The target is a terminase from the Terrabacteria group, possibly a single domain of it.

Target sequence: MAVPTAKRLREYLGDRYTESDEELIDLYIDTHKFYRRLKKEVAENPLMMRHTNKAGAENLVKNPLAIELTKTVTTLNNLLKSLDLTPAQRKELNAGGDDDDDGFGKF

Starting binder, a minibinder of 93 residues: SDDLQEELIKEYLKVIKKYFKIHSKIVLDENKSLKNREKALEALIEMHSNMENLGKYVDNPELKELIEEIKKKLPEFEKKIAEAREEKARKSQ

Predicted structure:
């Protein structure tokens, strides 16, 4: 649930840390904050919305924000890979980033 | 509500612009390993695909402009990576 701190990310990088990693760290934190806001708003708003197709039939489709919530998870994982963290470190950060019953895989 | 969705799209665009800027720098940085530059390009391609999918549901002129801008830039980045692969292959002959 909590957004990891820049200090924690720098600790994971250790001796591999360079100043160029600061931009990626900042982006990860910003993206994680957006993910948390998106998750909150999706939980408070309908996940399905009406959509009229080209034939005029009305269907229920996923809310675009719910679709983006799923993709934001992928974006966070890609940022961790760009930081060149180990698989164990990435798994630990992902578990700490969403530790309630509605974790990343629950949609 | 329409106001909430518009606000979230504006925040999305802010994050995506920063994402694009940072990963574009990595793709173009000859001092980074080829592996890291390739990962950054893959991330940009995936980001662009996600933006196109969102664009199907969201009528936002700024989003549409950014989708097209990135679409024009991706072939340049792919060319840079292909050139880097050729140079690495030549050195390891």
């Amino acid at each position: 649930m909590a957004v990891p701190t820049a200090k924690r990310l720098r600790e994971y990088l250790g001796d591999r840390y360079t100043e160029s990693d600061e931009e990626l760290i900042d982006l990860y934190i910003d993206t994680h904050k957006f993910y948390r806001r998106l998750k909150k708003e999706v939980a408070e708003n309908p996940l399905m919305m009406r959509h009229t197709n080209k034939a005029g039939a009305e269907n229920l489709v996923k809310n675009p924000l719910a679709i983006e919530l799923t993709k934001t998870v992928t974006t966070l994982n890609n940022l961790l890979k760009s930081l060149d963290l180990t698989p164990a470190q990435r798994k630990e950060l992902n578990a700490g980033g969403d530790d309630d019953d509605d974790g990343f895989g629950k949609f | 509500s329409d106001d909430l969705q518009e606000e979230l799209i504006k925040e999305y665009l802010k994050v995506i612009k920063k994402y694009f800027k940072i990963h574009s720098k990595i793709v173009l940085d000859e001092n980074k390993s080829l592996k890291n530059r390739e990962k950054a390009l893959e991330a940009l391609i995936e980001m662009h695909s996600n933006m196109e999918n969102l664009g199907k549901y969201v009528d936002n002129p700024e989003l549409k402009e950014l989708i097209e801008e990135i679409k024009k830039k991706l072939p340049e980045f792919e060319k840079k990576i292909a050139e880097a692969r050729e140079e690495k292959a030549r050195k390891s002959q």

All structures and changes in binding described here come from prediction, and none from measurement.

## Candidate 1: K91R

The mutation K91R falls in the binder's third helix, where the lysine has no lasting contact with the target. Predicted binding is unchanged. Arginine keeps the positive charge and likewise finds no partner, so the starting binder remains the parent sequence.

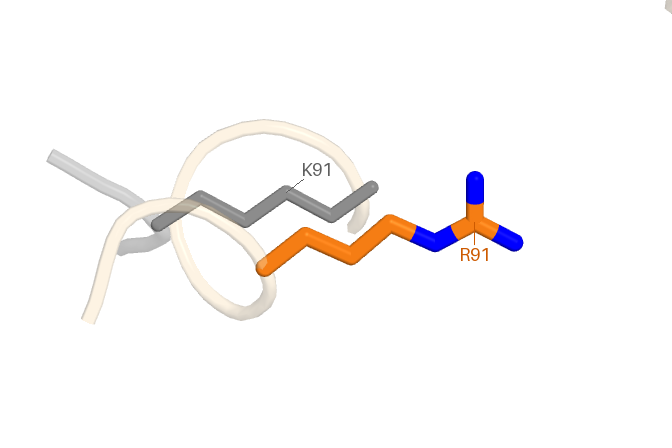
K91R, with no target residue near enough to draw; close-ups show the old side chain in gray, the new one in orange and target residues in blue. These views use one predicted model apiece and draw its polar contacts as dashes; the discussion ignores those that don't recur across predictions.

## Candidate 2: S49K

S49K replaces a second-helix serine that does not engage the target. Computed binding holds level. The lysine is longer and charged but forms no persistent contact either, and the mutation is set aside.

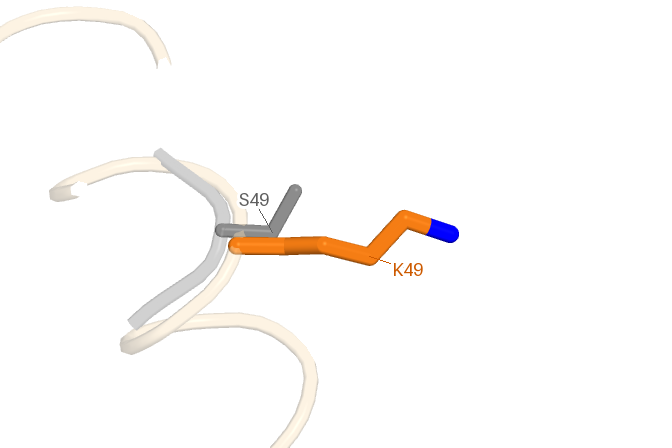
S49K, with no target residue near enough to draw.

## Candidate 3: H23R

In the first helix, H23R changes a histidine that only grazes target L24, L27, L79 and S82. The modelled interface is no better or worse. Arginine hydrogen-bonds to target S82, but a charged group may gain little in such leucine-rich surroundings. The parent keeps H23.

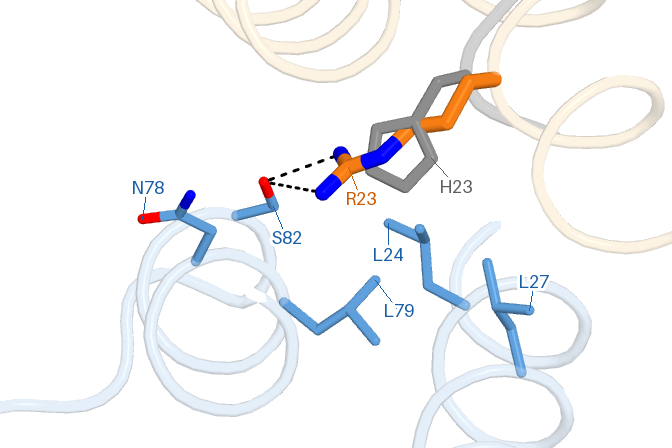
H23R with target L24, L27, N78, L79 and S82.

## Candidate 4: V15L, I22V and N50H

This candidate combines V15L and I22V in the first helix with N50H in the second. In the parent, V15 rests against target T31 and F34, I22 against E23, L24 and L27, and N50 against K71.

The modelled interface improves, and the candidate becomes the parent sequence. L15 keeps the valine's partners and also reaches target D30, V22 retains E23 and L24, and H50 still meets K71. The longer leucine may fill the space beside target F34 more fully, but the three mutations cannot be credited separately.

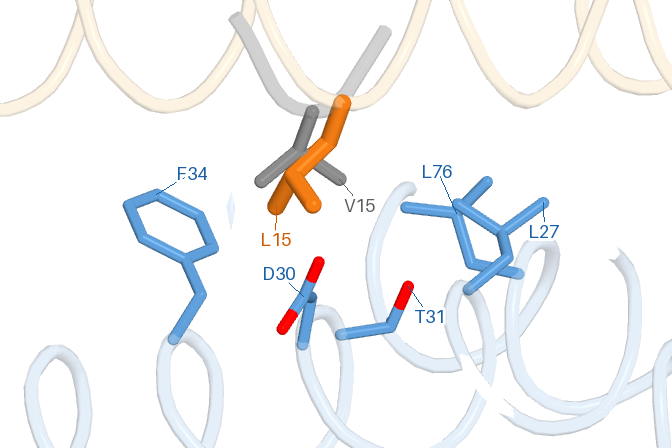
V15L with target L27, D30, T31, F34 and L76.

## Candidate 5: L15F

L15F puts an aromatic ring in place of the leucine lying against target D30, T31 and F34. Computed binding goes down sharply, and the binder can no longer be placed on the target with confidence. Since valine and leucine both fit, the likely reason is that the rigid ring is too bulky for this space. L15 stays.

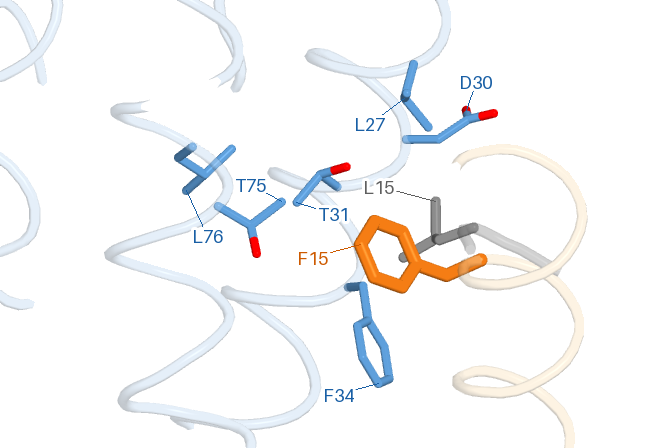
L15F with target L27, D30, T31, F34, T75 and L76.

## Candidate 6: N36H

N36H alters a second-helix asparagine that brushes target D84, a loop residue. Predicted binding stays about the same. The histidine hydrogen-bonds to the backbone of target S82, a bond that may do little more than replace one with water. It is not carried forward.

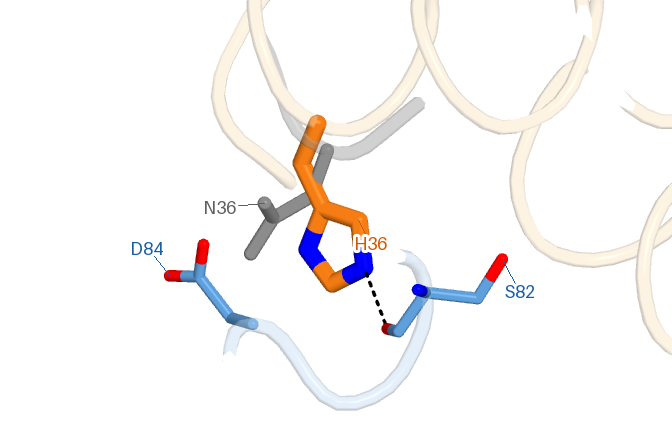
N36H with target S82 and D84.

## Candidate 7: I26T

The first-helix isoleucine changed by I26T leans on target L24. The candidate is an equally good predicted binder. The smaller, more polar threonine loses that contact, which suggests it contributes little. The parent retains I26.

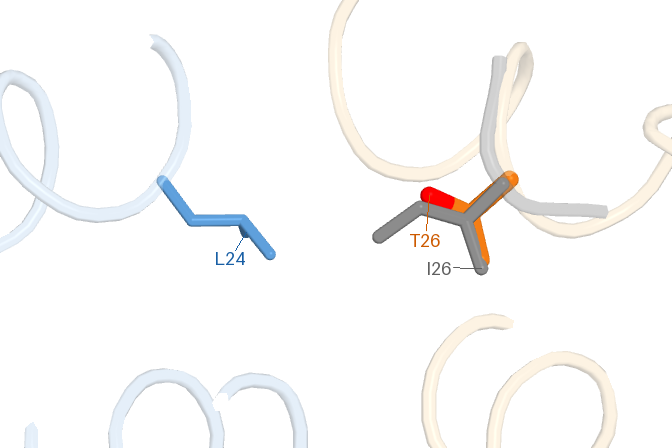
I26T with target L24.

## Candidate 8: K32E

K32E reverses the charge of a binder loop residue that hydrogen-bonds to target S20. Computed binding hardly moves, and the parent stands.

The glutamate has no regular partner. Elsewhere, binder L4 gains target L47, Q5 bonds to target N63, and Y19 trades target L79 for L80. The hydrogen bonds from binder H23 and E46 to target S82 and N78 disappear. These shifts may offset one another, or the loop's bond may simply be dispensable.

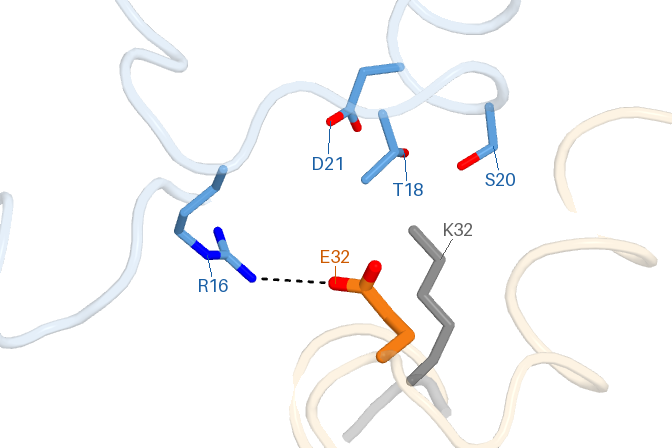
K32E with target R16, T18, S20 and D21.

## Candidate 9: L8V, Y12K and V22H

L8V, Y12K and V22H all lie along the first helix. In the parent, L8 lightly contacts target F34, R37 and L38, Y12 sits against F34, and V22 against E23 and L24.

Predicted binding is reduced, and all three are dropped. V8 and K12 both contact target F34, K12 forms a salt bridge with target E68, and H22 hydrogen-bonds to target E23 while staying against L24. Binder I26 and K32 lose their contacts with target L24 and S20. The new polar pairings may not repay the loss of nonpolar surface, though no single mutation can be blamed.

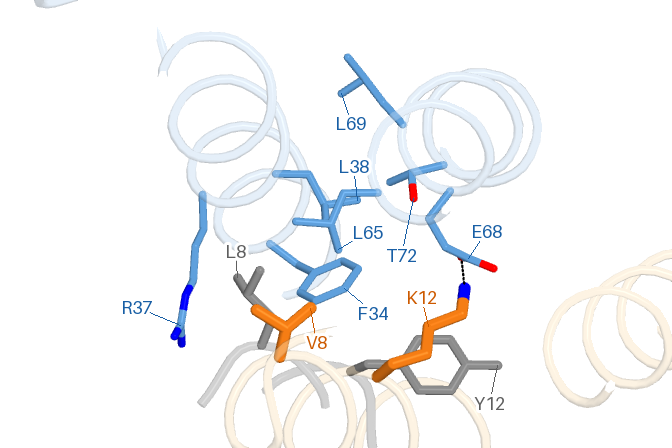
L8V and Y12K with target F34, R37, L38, L65, E68, L69 and T72.

## Candidate 10: Y19I

Y19I replaces a first-helix tyrosine nestled against target L27, T75 and L79. The modelled interface is about as good as before, and Y19 stays.

Isoleucine keeps L27 and T75 but lets go of L79. Binder Q5 and N53 pick up target N63 and E68, while binder H23 and K32 lose their hydrogen bonds. A branched hydrophobic side chain apparently does enough of the ring's work.

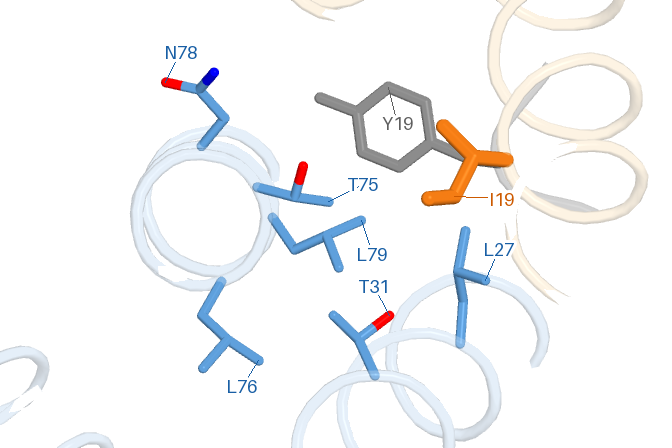
Y19I with target L27, T31, T75, L76, N78 and L79.

## Candidate 11: E7L and H23W

Both E7L and H23W are in the first helix. In the parent, E7 forms a salt bridge with target R37, and H23 hydrogen-bonds to target S82.

This is a better predicted binder, and it takes over as the parent sequence. L7 only skims R37, whereas W23 preserves the bond to S82 and lies against target N78 and L79. Binder Y19 adds contact and a hydrogen bond with target T31, which L15 releases; K39 meets target K81, and K32 loses its bond to target S20. Tryptophan plausibly helps by offering both a hydrogen-bond donor and a broad nonpolar face, which histidine and arginine cannot match. Its effect is not separated from that of E7L, however.

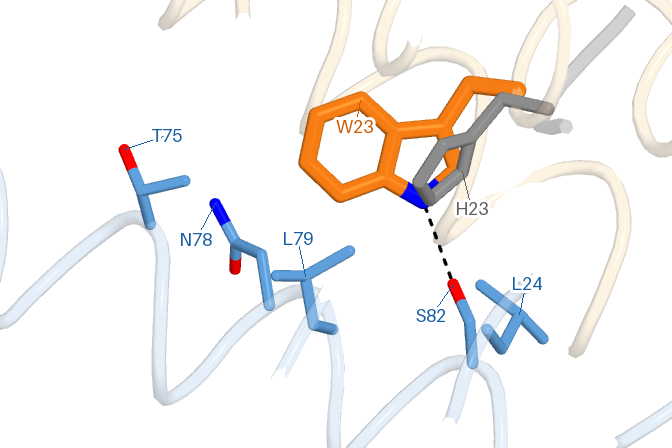
H23W with target L24, T75, N78, L79 and S82.

## Candidate 12: K39N

K39N shortens a second-helix lysine that runs alongside target K81 and forms a salt bridge with target D84. Computed binding goes up, and N39 enters the parent sequence.

The asparagine gives up the bridge and makes only slight contact with K81, while binder K21 gains a salt bridge with target E23. Removing a positive charge beside target K81 may relieve repulsion, although the contacts alone do not settle the cause.

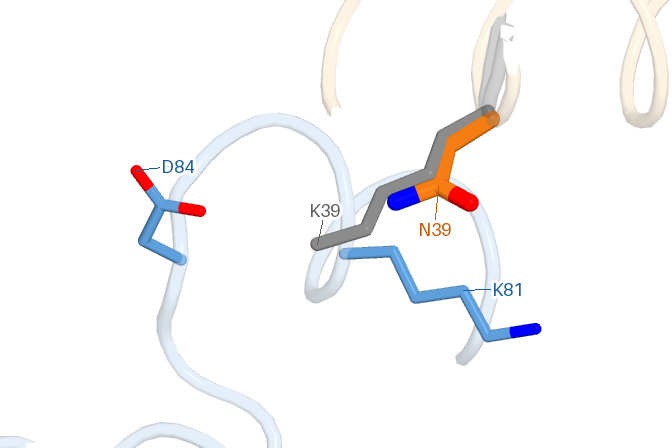
K39N with target K81 and D84.

## Candidate 13: Q5E, K21R and L54F

Q5E and K21R in the first helix accompany L54F in the second. Q5 grazes target L65, K21 pairs with target E23, and L54 rests on target E68.

Predicted binding is essentially unchanged, so none is kept. E5 brushes target P64, R21 preserves the salt bridge, and F54 moves from E68 to P64. The candidate seems to exchange contacts for others of similar worth.

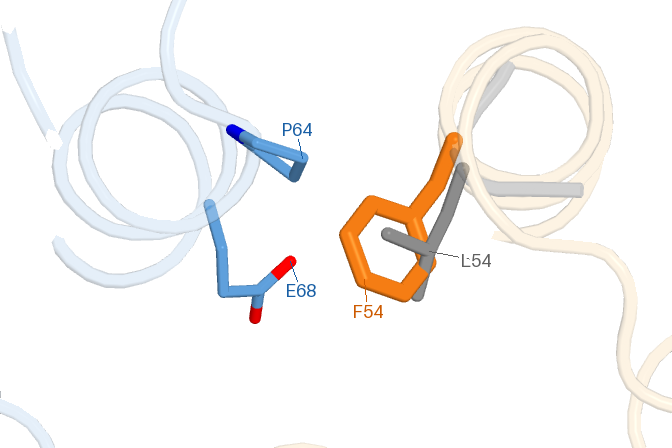
L54F with target P64 and E68.

## Candidate 14: H50E

H50E makes an acid of the second-helix histidine that contacts target K71 and T74. The modelled interface neither improves nor deteriorates. Glutamate stays against K71 without forming a salt bridge and loses T74, while binder V58 reaches target P64. Position 50 appears tolerant of different polar side chains, and H50 remains.

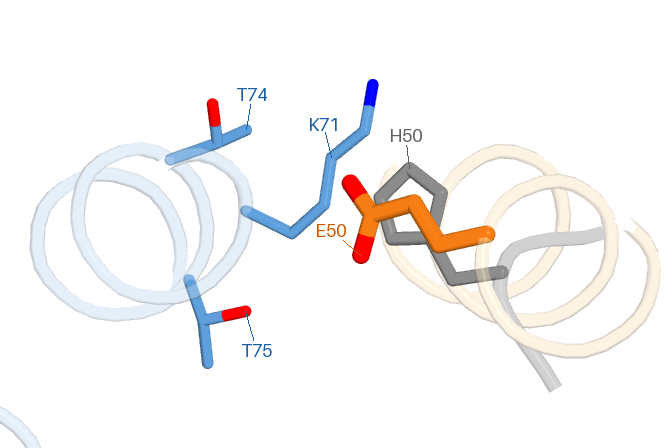
H50E with target K71, T74 and T75.

## Candidate 15: Y19I, E46A and L54T

Here Y19I is joined by E46A and L54T in the second helix. Y19 contacts target L27, T31, T75 and L79 and hydrogen-bonds to T31; E46 bonds to target N78, and L54 lies against target E68.

Computed binding is much the same, leaving the parent in place. I19 keeps only L27 and A46 loses touch with the target, but T54 stays against E68 and hydrogen-bonds to it and to target K71. Binder N53 also bonds to K71 and L15 regains target T31, while binder K18 and K21 lose their salt bridges with target D30 and E23. Gains along the second helix may balance the losses.

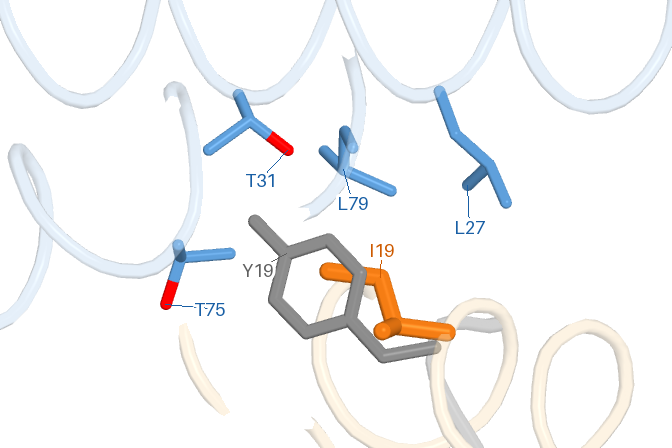
Y19I with target L27, T31, T75 and L79.

## Candidate 16: Q5K and L7F

Q5K and L7F change first-helix residues in glancing contact with target L65 and R37, respectively. No clear change in predicted binding follows. K5 has no stable partner, and F7 settles against R37. Aromatic rings often pair well with arginine, but this combination shows no net benefit and is not adopted.

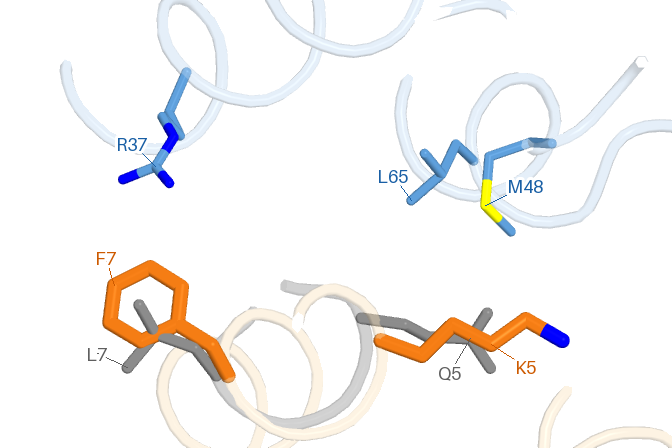
L7F and Q5K with target R37, M48 and L65.

## Candidate 17: E11A

E11A trims a first-helix glutamate that lies against target F34. The candidate is a comparable predicted binder. Alanine still touches the ring, suggesting that the contact needs only the base of the side chain. The parent keeps E11.

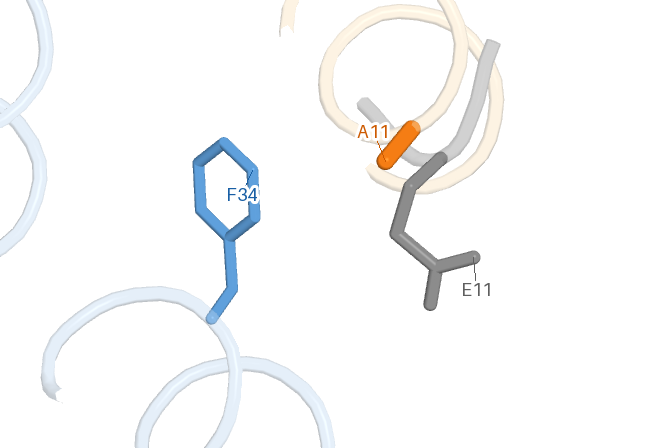
E11A with target F34.

## The final design and what the target favors

The best design is candidate 12, carrying E7L, V15L, I22V, H23W, K39N and N50H. Its predicted binding is greatly improved over the start, and its interface is modelled with confidence.

Final sequence: SDDLQELLIKEYLKLIKKYFKVWSKIVLDENKSLKNRENALEALIEMHSHMENLGKYVDNPELKELIEEIKKKLPEFEKKIAEAREEKARKSQ

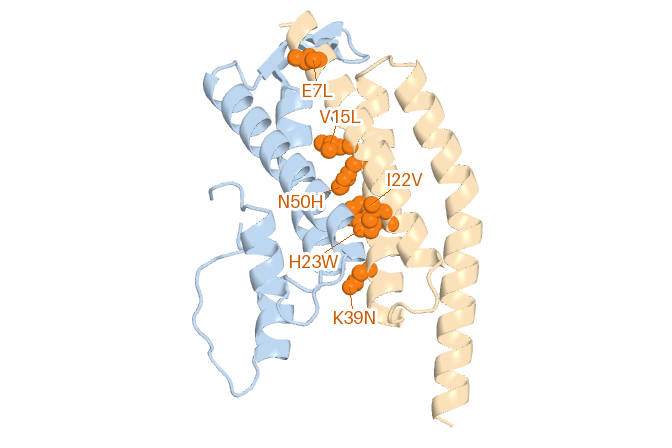
The final complex, with the target in pale blue, the binder in pale orange and side chains that differ from the start as orange spheres.

The predictions favor a largely nonpolar face on the binder's first helix, covering target F34, L27, L24 and L79. Binder position 15 suits a medium aliphatic side chain such as leucine. Position 19 accepts tyrosine or isoleucine, and valine serves at 22. At 23, the favored design has tryptophan, covering target N78 and L79 while bonding to S82, though the support for L15, V22 and W23 comes from combined mutations. At 39, neutral asparagine is preferred to lysine beside target K81.

Binder K18, K21 and K25 complement target D30 and E23, and E46, H50, L54 and Y57 line target N78, K71, E68 and P64. Those that were varied appear forgiving, as do positions 11, 26 and 32.

The predictions argue most strongly against phenylalanine at 15, and also against shrinking L8 while making 12 and 22 charged or polar. An added hydrogen bond or salt bridge does not reliably improve computed binding to this target; close nonpolar fit without crowding appears the better guide.